Q: The target is an ASCH domain-containing protein from the Parcubacteria group.

Target sequence: MKKLKFANNLIHLILSGEKTSTWRLFDDKSLEIKDKLDFLDSEKEKKFAEAEIIEVREKKLGEIQEQDFEGHEKFENKEEMFKTYKKYYGDKITSNTIVKIIKFKLL

Starting minibinder: GIDYFAMTAAQLLRFVRAEVRRRGIRDPAHLRRIFNLYRAHVRLKREGNDERAAEILDLLLKFLRA

A: Every structure and outcome here is a computed prediction, not a measurement.

Q: What does the replacement L59H do in the binder's third helix?

A: The mutant is predicted to bind much more tightly and becomes the working design. Histidine rests against target H12, as leucine does. Elsewhere, binder R33 gains contact with target S16, while binder L44 loses its packing against target F48. These small shifts do not readily explain so large a gain.

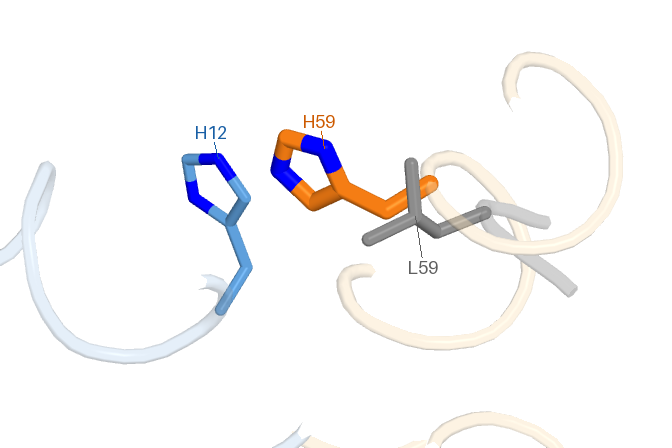
L59H beside target H12, with the old side chain in gray, the new one in orange and the target in blue. These views use one predicted model apiece and draw its polar contacts as dashes; a bond that most other predictions lack is treated as absent in the text.

Q: What about R33H, N49Q and H59Y together?

A: Predicted affinity is far lower, and no reliable bound arrangement emerges. In the working design, R33 on helix 2 forms a salt bridge with target E18, loop residue N49 lies against target K46, and H59 meets target H12. A shorter, mostly neutral histidine probably cannot keep the salt bridge, though any of the replacements could contribute.

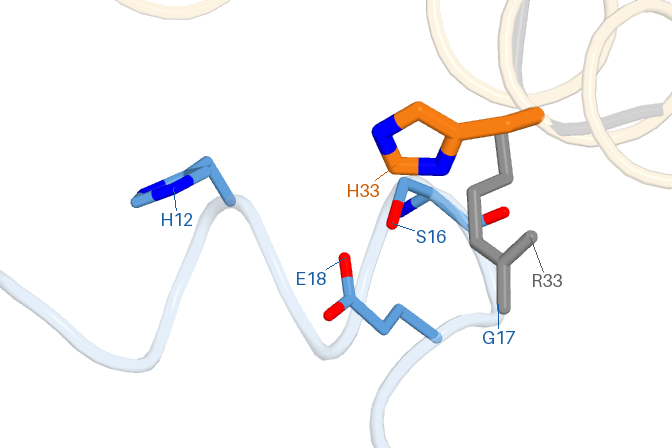
R33H overlaid on the working design's pose, near target H12, S16, G17 and E18.

Q: How do R32W, N36S and E51N fare?

A: They are expected to hurt badly, leaving the binder's placement uncertain. Binder R32 only grazes target S16, but N36 hydrogen-bonds to that residue's backbone, and E51 pairs with target K44. Serine may be too short for the hydrogen bond, and asparagine lacks the charge for a salt bridge.

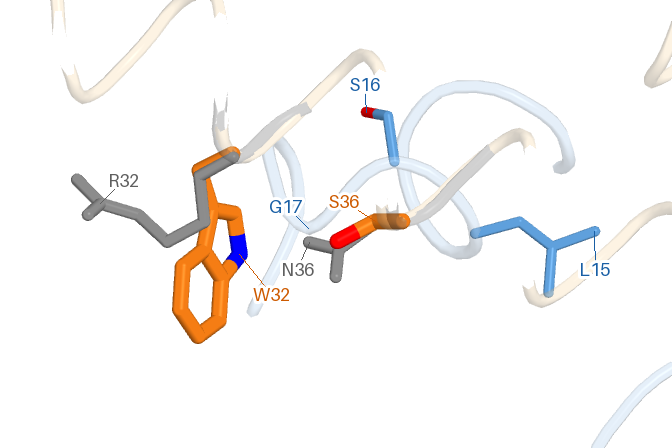
R32W and N36S overlaid on the working design's pose, near target L15, S16 and G17.

Q: And E55Q alone, in helix 3?

A: This mutant is predicted to bind worse. The glutamate hydrogen-bonds to target N8, whereas the glutamine only brushes it. In this setting, the charged carboxylate may be the better acceptor.

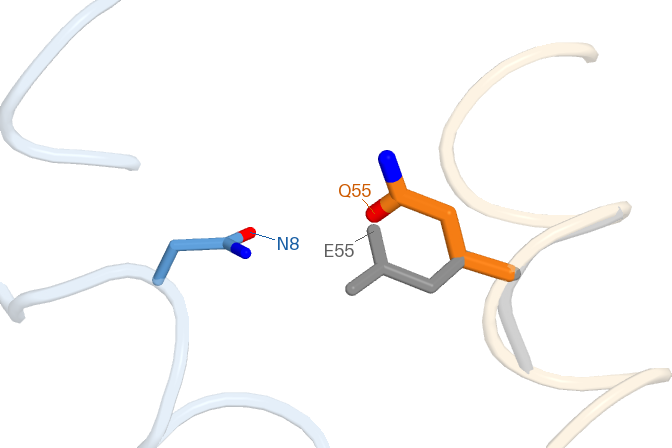
E55Q beside target N8.

Q: What happens with A40G in helix 2?

A: It is predicted to be very damaging, with no dependable model of the complex. The alanine's methyl group sits against target L15. Glycine removes that nonpolar contact and tends to loosen a helix, and either effect could account for the loss.

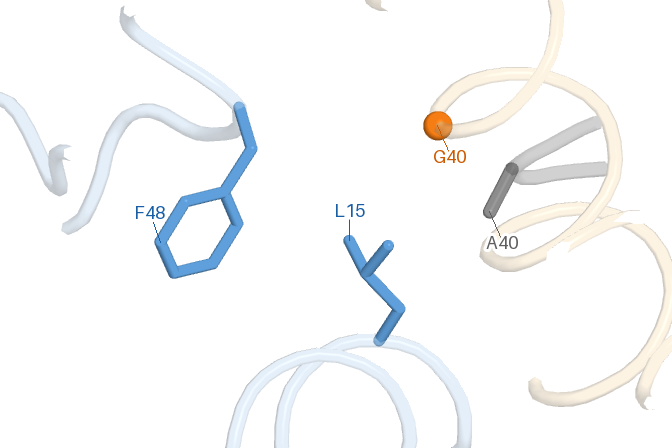
A40G with target L15 and F48.

Q: Suppose the binder carries R33Q, L37W and E51D?

A: It is predicted to bind far more weakly, and its position is unresolved. Glutamine gives up the charge that pairs with target E18, while aspartate shortens the reach toward target K44. Tryptophan may also crowd the spot where binder L37 meets target S16. Their separate effects are unknown.

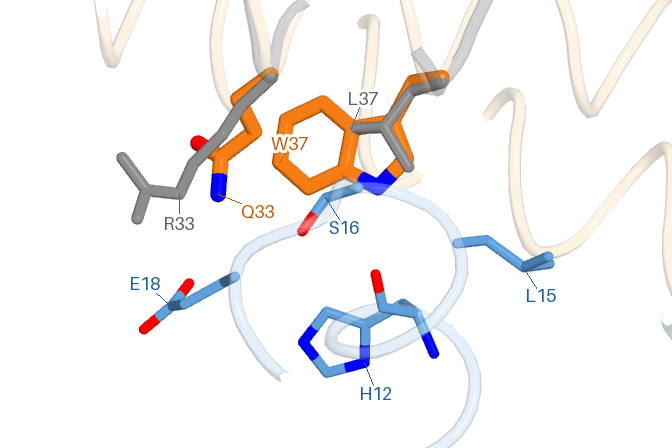
R33Q and L37W overlaid on the working design's pose, near target H12, L15, S16 and E18.

Q: What comes of N49Y, E51M and I56R?

A: Predicted affinity is much lower, with no trustworthy pose. Binder I56, on helix 3, normally nestles against target H12 and L15, so arginine would bring a charge to a partly nonpolar patch. Methionine also forfeits the salt bridge to target K44, and tyrosine may disturb the loop's fit against target K46.

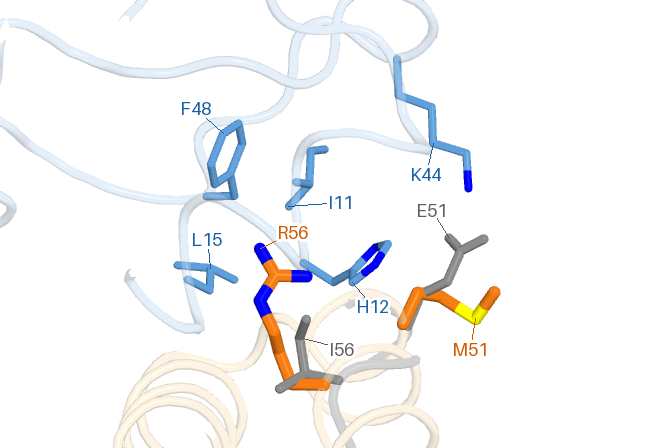
I56R and E51M overlaid on the working design's pose, near target I11, H12, L15, K44 and F48.

Q: How about N36G, R52S and E55R?

A: That combination is expected to hurt greatly, and the new contacts cannot be assigned. In the working design, R52 forms a salt bridge with target D41, leans on target I11 and, like binder E55, hydrogen-bonds to target N8. Shortening one and reversing the other's charge probably dismantles this network, while glycine removes the side chain that bonds to target S16.

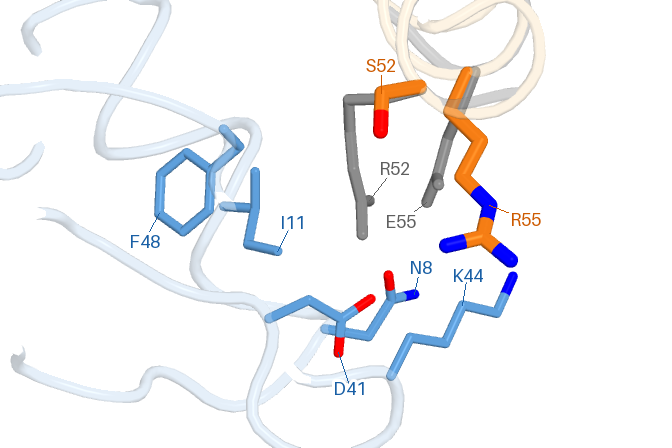
R52S and E55R overlaid on the working design's pose, near target N8, I11, D41, K44 and F48.

Q: What does N36L do by itself?

A: The mutant is predicted to bind much worse and has no well-defined placement. Leucine is close to asparagine in size but cannot hydrogen-bond to the backbone of target S16, which suggests that the polar amide matters here.

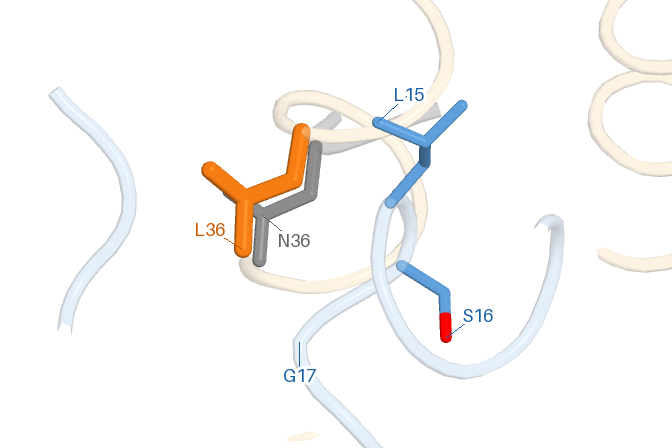
N36L with target L15, S16 and G17.

Q: And N49Q, E51L and E55P?

A: Together they are predicted to be severely damaging, leaving the complex ill-defined. Leucine cannot form the salt bridge to target K44, and proline both removes the hydrogen bond to target N8 and may distort helix 3. The longer glutamine could also fit differently against target K46.

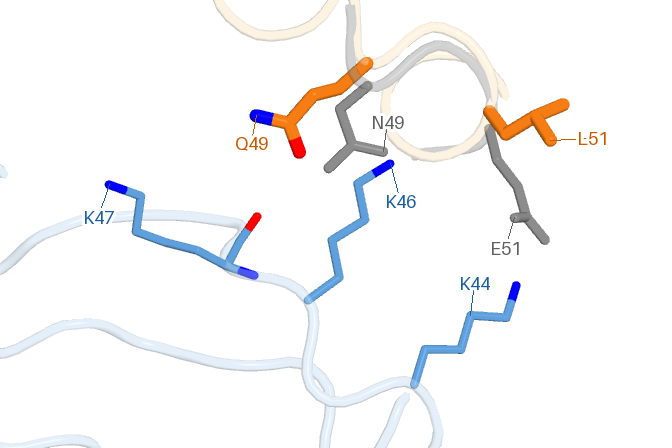
E51L and N49Q overlaid on the working design's pose, near target K44, K46 and K47.

Q: What is the result of R33V, N36G and R43L?

A: Binding is predicted to be far weaker, with no convincing arrangement. Each replacement strips a polar group from helix 2, where R33 pairs with target E18, N36 bonds to the backbone of target S16, and R43 bonds to the backbone of target F48. The loss cannot be pinned on any one.

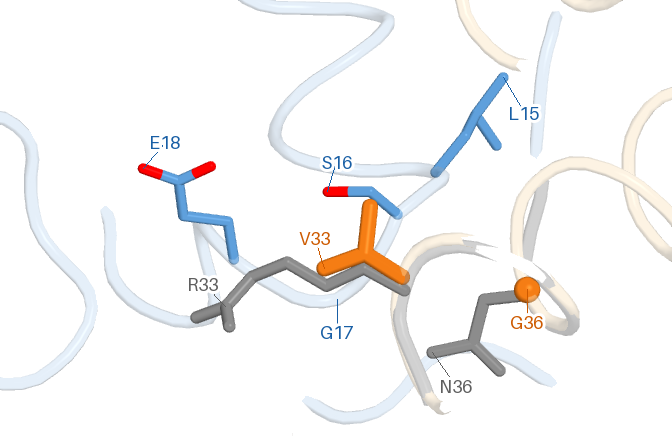
R33V and N36G overlaid on the working design's pose, near target L15, S16, G17 and E18.

Q: What if R43L comes with N36Y and A40V?

A: Predicted affinity is again far lower, and the pose is uncertain. Besides giving up the bond to target F48, this mutant adds bulk where binder N36 meets target S16 and A40 meets target L15. That may hold helix 2 away from the surface.

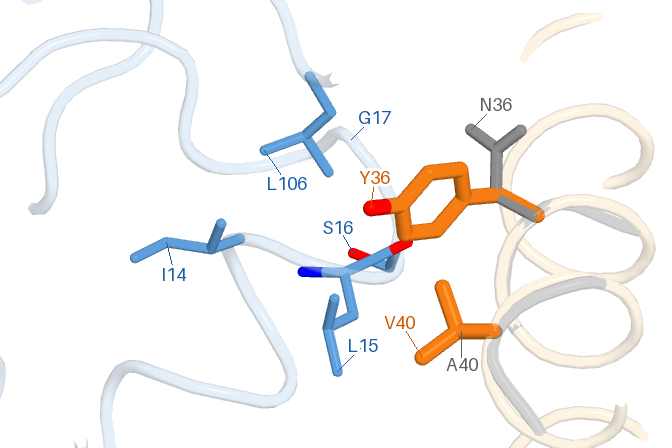
N36Y and A40V overlaid on the working design's pose, near target I14, L15, S16, G17 and L106.

Q: How does the binder respond to R32E, L44V and R52D?

A: It is predicted to bind much more weakly, without settling in a clear position. Binder R32 and L44 make only glancing contact in the working design. R52D is a plausible cause, since it would put a negative charge near target D41, but it is not tested alone.

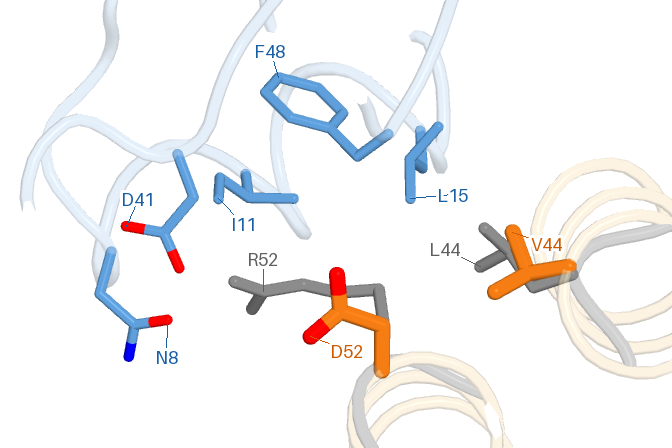
R52D and L44V overlaid on the working design's pose, near target N8, I11, L15, D41 and F48.

Q: What about Q11E, R52I and E55Q?

A: This mutant is predicted to bind far better, and all three replacements join H59 in the working design. Isoleucine gives up arginine's bonds to target N8 and D41 but fits against target I11 and F48. Binder L37 gains contact with target L15, and L44 regains its packing against target F48, suggesting a more continuous hydrophobic interface. Q55 hydrogen-bonds to target N8 here, unlike in the E55Q single mutant, while binder E11 on helix 1 makes no lasting target contact. The contacts point toward R52I, but the gain belongs to the set.

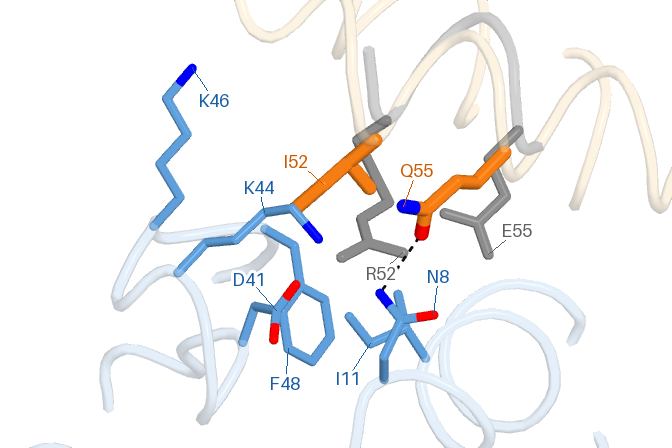
R52I and E55Q with target N8, I11, D41, K44, K46 and F48.

Q: From there, what do L37R, R43K and E51F do?

A: They are expected to hurt a great deal, and no reliable complex emerges. Arginine would put a charge where binder L37 covers target L15 and S16. Lysine may not reproduce the hydrogen bond to the backbone of target F48, and phenylalanine cannot keep the salt bridge with target K44.

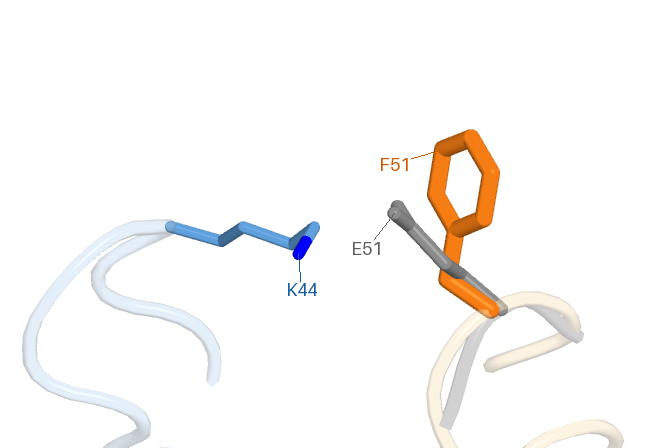
E51F overlaid on the working design's pose, beside target K44.

Q: And R32V, L37F and N49M?

A: Predicted affinity is much lower. Phenylalanine touches target H12 and S16 but loses leucine's contact with target L15. Methionine lies against target K47 without asparagine's hydrogen bond to its backbone, and valine drops a faint contact with target S16. The changes at 37 and 49 look the likelier causes.

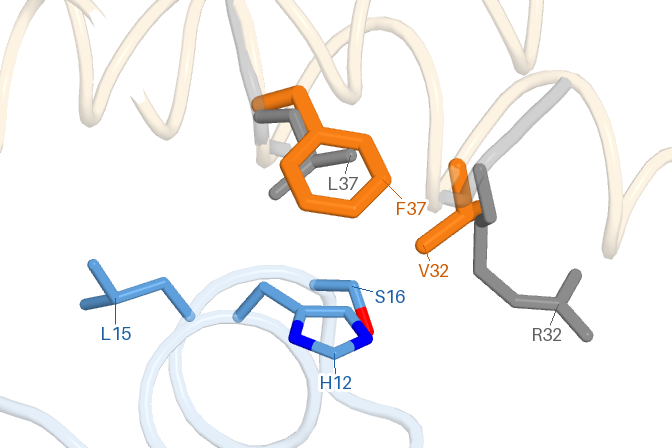
L37F and R32V with target H12, L15 and S16.

Q: What happens when Q55E restores the glutamate?

A: It is predicted to be tolerated, with essentially no change, so the working design keeps Q55. Glutamate retains the hydrogen bond to target N8 and adds a salt bridge to target K44. However, it sits near the like-charged target D41, and binder I52 loses contact with target I11, so the effects may cancel. This also suggests that E55Q is not what drives the gain seen with Q11E and R52I.

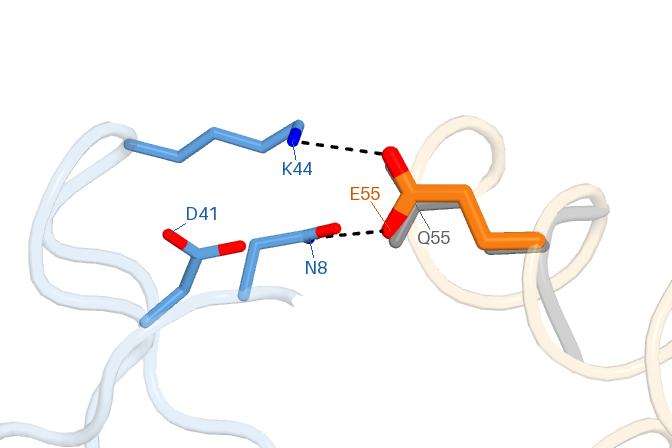
Q55E with target N8, D41 and K44.

Q: How does N36Y fare on its own?

A: It is predicted to be highly damaging. Tyrosine lies against target S16 and G17, but the hydrogen bond to the S16 backbone is gone. As with leucine at this position, nonpolar surface seems a poor substitute for the amide.

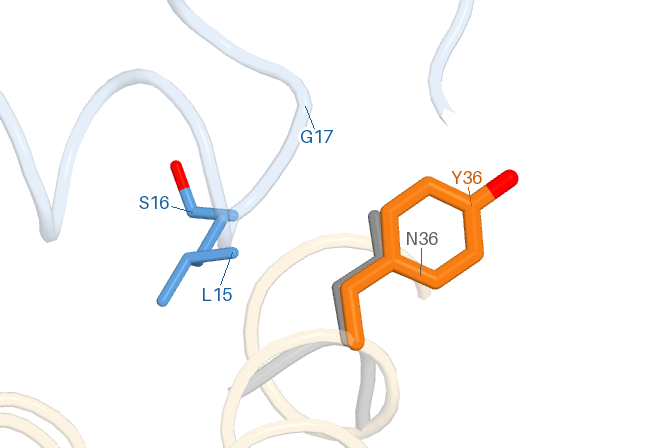
N36Y with target L15, S16 and G17.

Q: And N49Y alone, in the loop?

A: The mutant is predicted to bind far more weakly. Asparagine rests on target K46 and hydrogen-bonds to the backbone of target K47, whereas tyrosine only skims K47. Binder I52 also loses contact with target I11, so the small amide may help seat the neighboring helix.

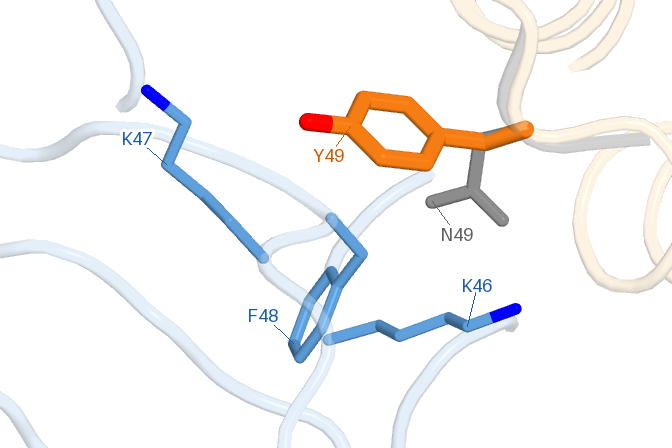
N49Y with target K46, K47 and F48.

Q: Which design ranks highest overall?

A: The working design with Q11E, R52I, E55Q and L59H, which is predicted to bind far more tightly than the start and has a confidently modelled interface.

Its sequence: GIDYFAMTAAELLRFVRAEVRRRGIRDPAHLRRIFNLYRAHVRLKREGNDEIAAQILDHLLKFLRA

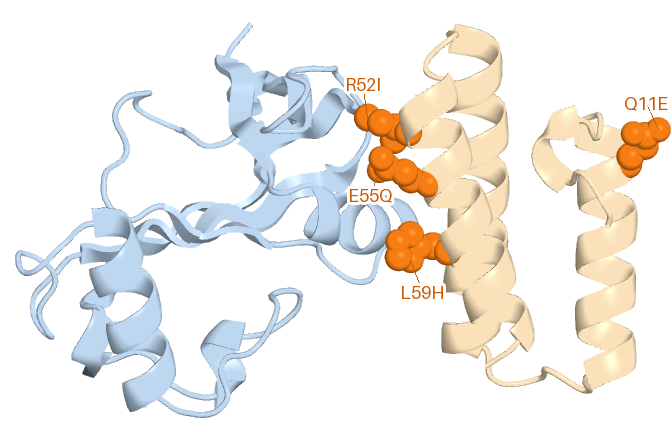
The whole final complex, with the target in pale blue, the binder in pale orange and the side chains that differ from the start as orange spheres.

Q: What does this target want from a binder?

A: The predictions favor a nonpolar center on helices 2 and 3, with binder L37, A40, L44, I52 and I56 covering target I11, L15 and F48, and histidine at 59, which both touches and hydrogen-bonds to target H12 in the final model. Around that center they favor compact amides at 36 and 49 that bond to the target's backbone. Single replacements give the clearest support for N36, A40, N49 and H59.

Binder R33 and E51 supply charges opposite target E18 and K44, and R43 reaches the backbone of target F48, though these are only ever replaced in combinations. Position 55 accepts glutamine or glutamate facing target N8 once binder E11 and I52 are present. The predictions disfavor glycine at 40 and trading either asparagine for a bulky, less polar side chain. Less certainly, they also disfavor removing the salt bridges to target E18 and K44 or adding charges to the nonpolar center.